User: The target is a carbonic anhydrase from Aerococcaceae, an enzyme that interconverts carbon dioxide and bicarbonate.

Target sequence: MKNLYKALKQFKKQDYKENKDLYESLSEIQTPHTLFVGCSDSRVSPERLLQAYPGEIFHIRNIANIVPPAGQSVKYASTTSAIEYAVEVLNVKNIIICGHSNCGGCAASINPPENIEELPYTSIWISQLESLRQQVSKELPDEDMTVKANRLEKLNVIQQLSNLMTYENIRDRVEKNQITLNGWHYSIGDGVISIFNEEENEFIEL

Starting nanobody: QVQLVESGGGLVQVGGSLRLSCVVSGSFGGPPAMGWYRQAPGKRREMVADIFAGDDTYYAGSVKGRFTISRDNAKKTSYLQMNNVKPEDTGVYYCRLYLLGGYWGQGTQVTVSS

Folding the sequences together gives this model.
């Protein structure tokens, strides 16, 4: 706890002092350009990845970077209210679904740990990946669990892009070229971003 | 290339039933969400029913309890079962695949007559 208080003091002395005009300009307004949907994984840091300052990125952060479909919006109101706010109030220009390598939620879907029954809320949340798990099992019947989990990470990004398109307000803005929807996969160990290309049905390294 | 083809439209009497089909061809990742829309004469295209990954469904209030969306992932086909049809159900029915490319079918006419 003392190290966290030291970090807060250092923030004031360095980042705040060096960027004082920015923080003052943000005191009553934010105008983010991007909604970033990322995993809760501690290795995924959107501001570091995008070289972004405070005020640029609006965040959704959850296990396995999931967007529930519009028909389930009341059930998952924490996530769906953030989508609504980013689109309707803040008018973000980009939505990014960013999956990543070594995703714990994807791995747990492929190979549930023995203690999964002790994690009832996590189990409910990752059950949204079950149809993808079944597809991976059919596509890659002879591959090990690591290879299957890596494939699931990419299929998950594609599914969440499809779920975004179930939101009427997002569809309307996509059709009018007012918003972009983007699927990324971040290979943490390599520092490599791959971008989903729907026409090729592939993730293409940047 | 992804393509959608609707079939099963036609003339149906008030209170009757009709089943629409939509066959999807082409390559795409995962089981994407799919929907059915309709456009009545002089009106905007409206959502009728959606089916999501895992087969959860969502219906417009005007059709809830009368229409059922389903799908067969092996056949890449979505179905709309229309029961107890009303004159208000008349219109062109469109199948949609929820991918970035905005894929629609050509539409199939449903006409409800007394």
């Amino acid at each position: 706890m003392k190290n966290l208080y030291k970090a807060l003091k250092q923030f004031k002395k360095q980042d705040y002092k060096e960027n004082k005009d920015l923080y003052e300009s943000l005191s009553e307004i934010q105008t983010p350009h991007t909604l970033f949907v990322g995993c809760s994984d501690s290795r995924v840091s959107p501001e570091r990845l995008l070289q972004a300052y405070p005020g640029e990125i609006f965040h959704i952060r959850n296990i396995a970077n999931i967007v529930p479909p519009a028909g389930q919006s009341v059930k998952y109101a924490s996530t769906t209210s953030a989508i609504e706010y980013a689109v309707e109030v803040l008018n973000v220009k980009n939505i990014i679904i960013c999956g990543h390598s070594n995703c714990g939620g994807c791995a747990a879907s492929i190979n549930p740990p023995e203690n999964i029954e002790e994690l009832p809320y996590t189990s409910i949340w990752i059950s949204q990946l079950e149809s993808l798990r079944q597809q991976v099992s059919k596509e890659l019947p002879d591959e090990d669990m690591t290879v299957k989990a890596n494939r699931l990470e990419k299929l998950n990004v594609i599914q969440q892009l499809s779920n975004l398109m179930t939101y009427e307000n997002i569809r309307d803005r996509v059709e009018k070229n007012q918003i972009t929807l983007n699927g990324w996969h971040y290979s943490i160990g390599d520092g490599v971003i791959s971008i989903f290309n729907e026409e090729e049905n592939e993730f293409i390294e940047l | 290339q992804v393509q959608l083809v609707e079939s099963g439209g036609g003339l149906v009497q008030v209170g009757g039933s009709l089943r629409l089909s939509c066959v999807v061809s082409g390559s795409f990742g995962g089981p994407p969400a799919m929907g059915w829309y309709r456009q009545a004469p002089g009106k905007r295209r409206e959502m009728v029913a959606d089916i999501f990954a895992g087969d959860d469904t969502y219906y417009a209030g005007s059709v809830k309890g009368r229409f059922t969306i389903s799908r067969d992932n092996a056949k890449k086909t979505s179905y709309l079962q229309m029961n107890n049809v009303k004159p208000e159900d008349t219109g062109v029915y469109y199948c949609r695949l929820y991918l970035l490319g905005g894929y629609w079918g050509q539409g199939t006419q449903v006409t409800v007559s007394s």

Where does the nanobody sit?

Reply: It covers a mostly helical surface, flanked by the target's P69–Q72 loop and a strand region around E198 and N201. Numbering is sequential along each chain, not an antibody scheme. Every structure and change in binding here comes from computation, not measurement.

User: What does F28→Y/L100→M do?

Reply: Computed binding goes up, making this variant the incumbent, the design to beat. In CDR3, M100 keeps leucine's contacts with target L161, L181 and E198 and also reaches F196. CDR1 residue 28 only grazes target N201 either way, and binder G30 loses a backbone hydrogen bond to target Q135. Flexible methionine may fit the hydrophobic patch better, but neither substitution is tested alone.

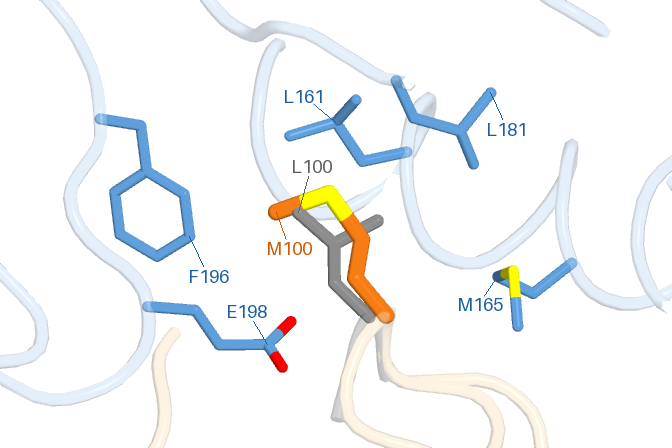
L100→M near target L161, L181, F196 and E198, with the old side chain gray, the new one orange and target residues blue. Dashes in these pictures mark polar contacts in a single prediction; some don't hold up in repeat predictions, and the text doesn't count them.

User: And D56→E in CDR2?

Reply: It is predicted to be tolerated, with no real gain, so the incumbent stays. Both acids hydrogen-bond to target Q72, although glutamate loses aspartate's packing against it. The extra length seems to add nothing.

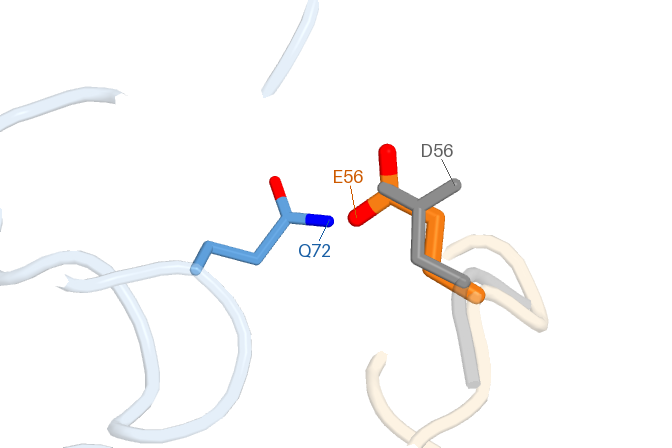
D56→E beside target Q72.

User: What about A53→H, in the same loop?

Reply: This variant is predicted to bind more weakly. Alanine rests against target Q159 and makes a backbone hydrogen bond to S131. Histidine loses that bond, though it touches target S131, L132 and Q159 and hydrogen-bonds to the latter two. The added contacts may not repay the cost of accommodating a polar ring.

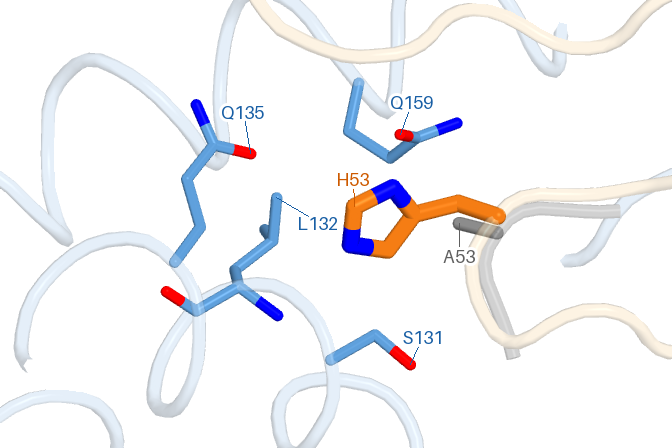
A53→H among target S131, L132, Q135 and Q159.

User: How does Y98→W in CDR3 fare?

Reply: Computed binding goes down sharply. Tyrosine lies against target M165, T166 and R171, with its backbone bonded to S162. The tryptophan variant cannot be placed reliably, so its contacts are unknown; the double ring may be too bulky.

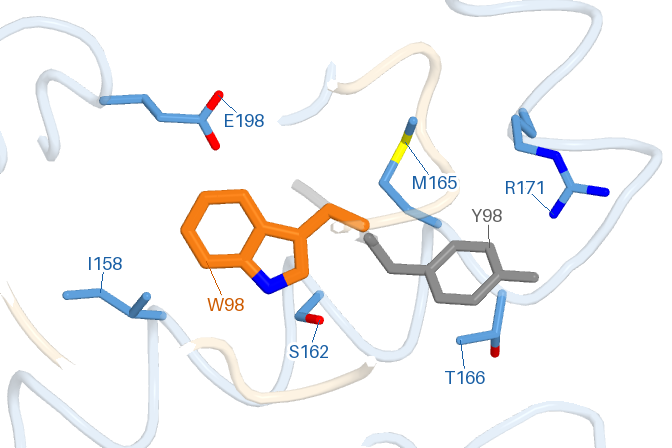
Y98→W laid onto the earlier design's pose, near target S162, M165, T166 and R171.

User: And the smaller Y98→L?

Reply: That is also a large predicted loss, again without a dependable pose. Leucine is hydrophobic but lacks the flat ring and hydroxyl. Together, the two variants suggest that this surface needs tyrosine's particular shape and chemistry.

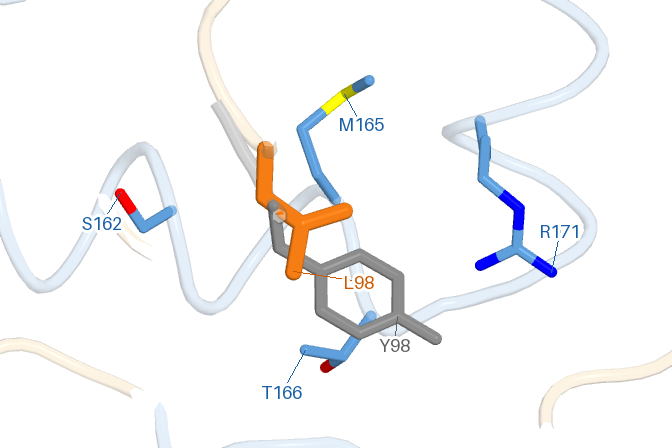
Y98→L with target S162, M165, T166 and R171.

User: What happens with S27→G/F52→L?

Reply: The pair is predicted to be severely damaging. In the incumbent, S27 hydrogen-bonds to target N201, and F52 sits against target P69, G71 and T166. The variant has no trustworthy placement, and losing the hydroxyl, the ring or both could be responsible.

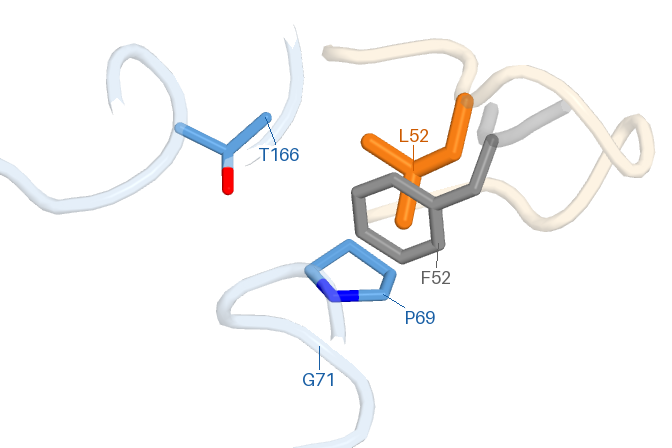
F52→L with target P69, G71 and T166.

User: How about A53→Q?

Reply: The modelled interface deteriorates greatly. Glutamine still touches target Q159 but, like histidine, loses the backbone bond to S131. A longer side chain may displace CDR2, though the contacts alone hardly explain so large a drop.

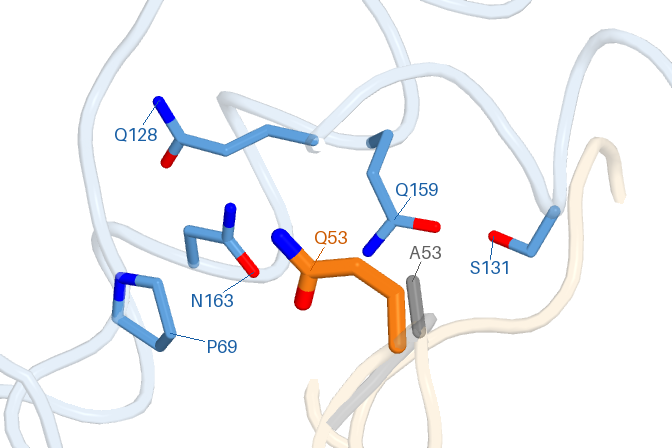
A53→Q near target S131, Q159 and N163.

User: What does F52→Y give?

Reply: A predicted gain, and Y52 joins the incumbent. The ring keeps its contacts with target P69, G71 and T166, while a new hydrogen bond reaches the G71 backbone. The hydroxyl plausibly adds a polar anchor without disturbing the aromatic fit.

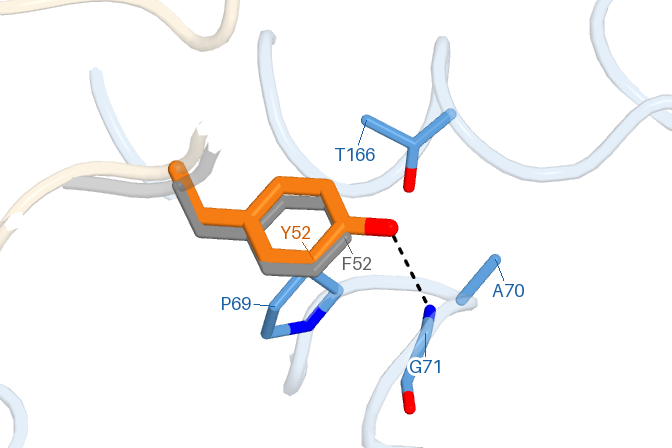
F52→Y beside target P69, A70, G71 and T166.

User: And G30→V in CDR1?

Reply: This variant is predicted to bind more tightly and becomes the incumbent. Glycine only brushes target Q135, L155 and I158, whereas valine nestles against L132, L155 and I158. Binder G29 gains a backbone bond to target Q135, while binder S27 loses its bond to N201. Covering those hydrophobic helix residues probably drives the gain.

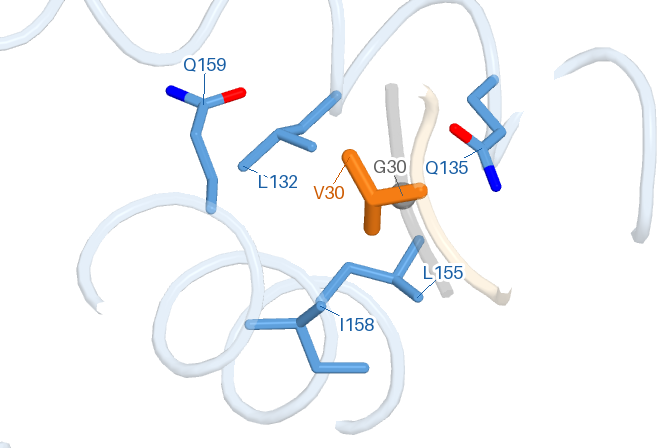
G30→V among target L132, Q135, L155 and I158.

User: What about Y52→L/A53→L?

Reply: Computed binding goes down steeply, and no reliable pose emerges. The variant removes the ring and hydroxyl that engage the target's G71 loop while enlarging the alanine beside target Q159. Either could matter, as neither leucine is tested alone.

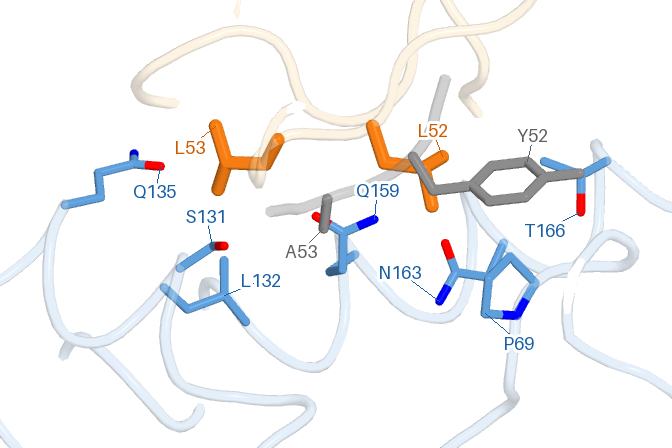
Y52→L/A53→L near target P69, S131, Q159 and T166.

User: How does P32→N in CDR1 turn out?

Reply: It is predicted to be very damaging. Asparagine packs against target S162, which proline scarcely reaches, but binder G29 loses its backbone bonds to target Q135 and N201, and V30 leaves target L132. Proline's rigidity may hold the loop in a shape that supports those contacts.

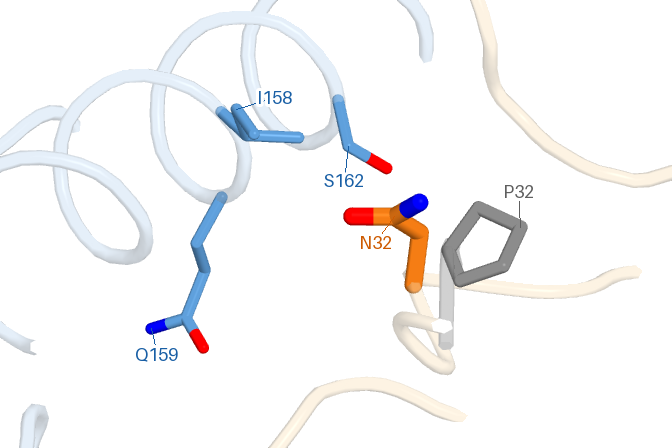
P32→N with target I158, Q159 and S162.

User: And Y28→I?

Reply: The modelled interface deteriorates, so Y28 stays. Both side chains merely skim target N201. Elsewhere, binder Y103 gains a hydrogen bond to target E198, but G29 loses its bond to target Q135 and V30 its contact with target L132. The effect looks indirect, perhaps through the shape of CDR1.

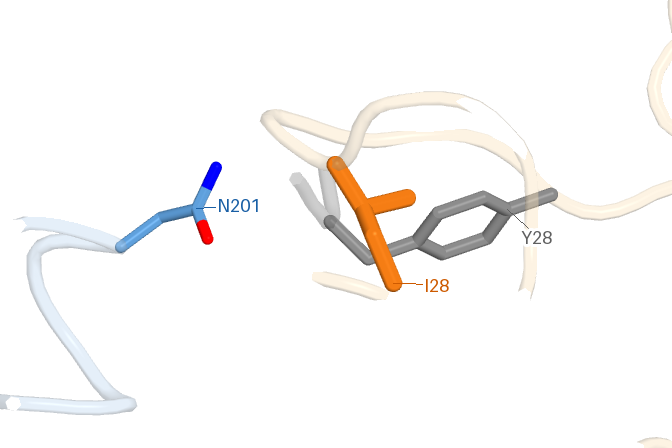
Y28→I beside target N201.

User: What comes of D56→L/Y103→I?

Reply: A large predicted loss. L56 touches target Q72 but cannot keep aspartate's hydrogen bond, and CDR3 residue 103 gives up its faint contact with target E198. Binder P32 now meets target Q159, yet G29 loses both backbone bonds and V30 slips off target L132. The two substitutions' shares cannot be separated.

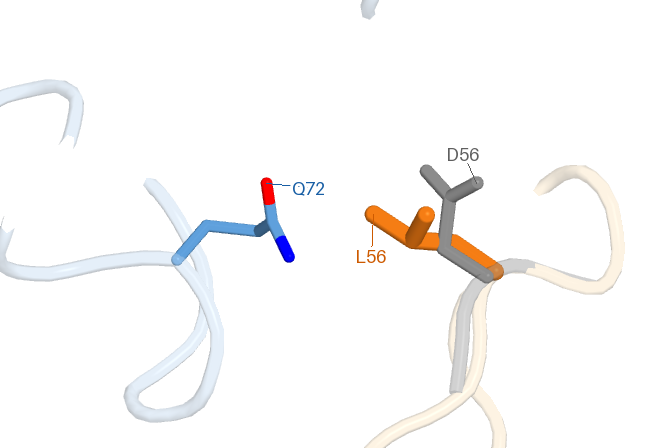
D56→L beside target Q72.

User: And Y103→K by itself?

Reply: It is predicted to bind much more weakly. Despite its positive charge, lysine forms no steady contact with target E198, which tyrosine grazes. Binder Y28 picks up target R151, L155 and I158, but the same G29 and V30 contacts disappear. Y103 may help position the binding loops, a role its direct contacts would not reveal.

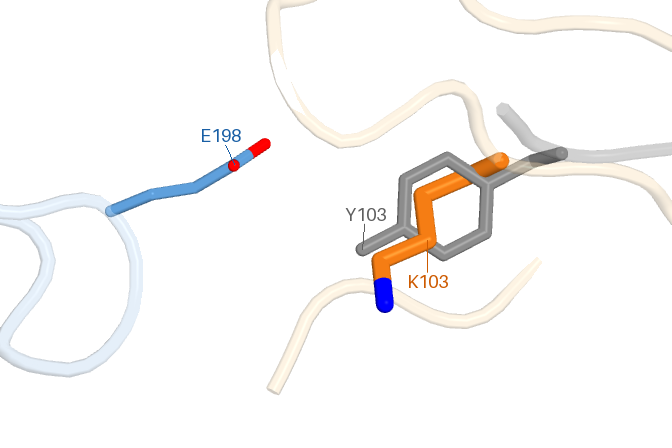
Y103→K with target E198.

User: What does G29→L do?

Reply: The modelled interface improves, and L29 enters the incumbent. It keeps the backbone bond to target Q135 and trades the one to N201 for packing against I158 and N201. Binder S27 now bonds to target N201 through both backbone and side chain. Leucine probably extends the hydrophobic cover provided by neighbouring V30.

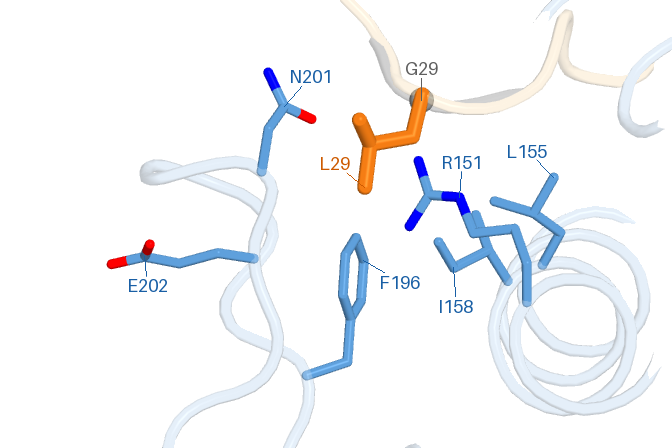
G29→L near target L155, I158, F196 and N201.

User: How about V30→I?

Reply: Computed binding is essentially unchanged, so valine stays. Isoleucine keeps the contacts with target L132, L155 and I158 and adds Q159, while binder M100 regains a contact with target F196. Valine apparently covers the useful hydrophobic surface already.

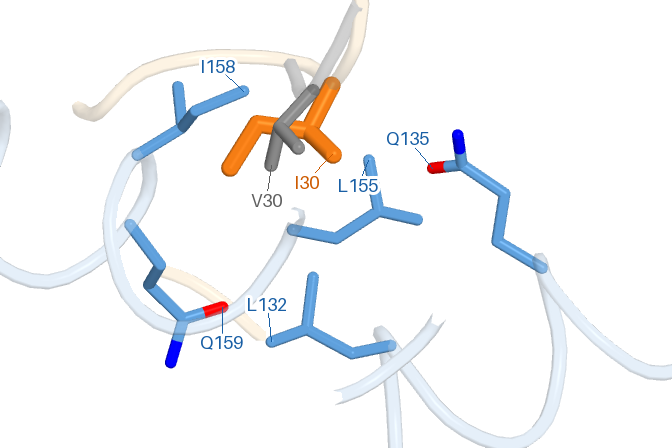
V30→I among target L132, L155, I158 and Q159.

User: Which design ranks highest overall?

Reply: The one carrying F28→Y/G29→L/G30→V/F52→Y/L100→M. It has a confidently modelled interface and is predicted to bind far more tightly than the start.

Its sequence: QVQLVESGGGLVQVGGSLRLSCVVSGSYLVPPAMGWYRQAPGKRREMVADIYAGDDTYYAGSVKGRFTISRDNAKKTSYLQMNNVKPEDTGVYYCRLYLMGGYWGQGTQVTVSS

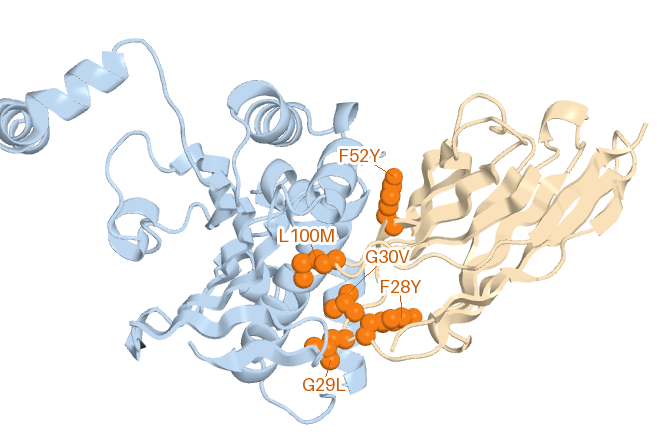
The whole final complex, with the target pale blue, the binder pale orange and side chains that differ from the start as orange spheres.

User: What does this target want from a binder?

Reply: The predictions favor aliphatic side chains at binder positions 29 and 30, against the target's L132, L155 and I158 patch. They favor tyrosine at 52 for the target's G71 loop, and at 98 for target M165, T166 and R171. Methionine at 100 suits target L161 and L181, though its evidence is shared with Y28.

Polar contacts surround this core, with binder S27, D56 and Y37 hydrogen-bonding to target N201, Q72 and R171, respectively. Binder R44 and R96 form salt bridges with target E168 and E175, although no variant tests these two or Y37.

The predictions argue against enlarging binder A53, replacing Y98, or disturbing P32, Y28 and Y103, which hardly touch the target yet seem to support the loops that do.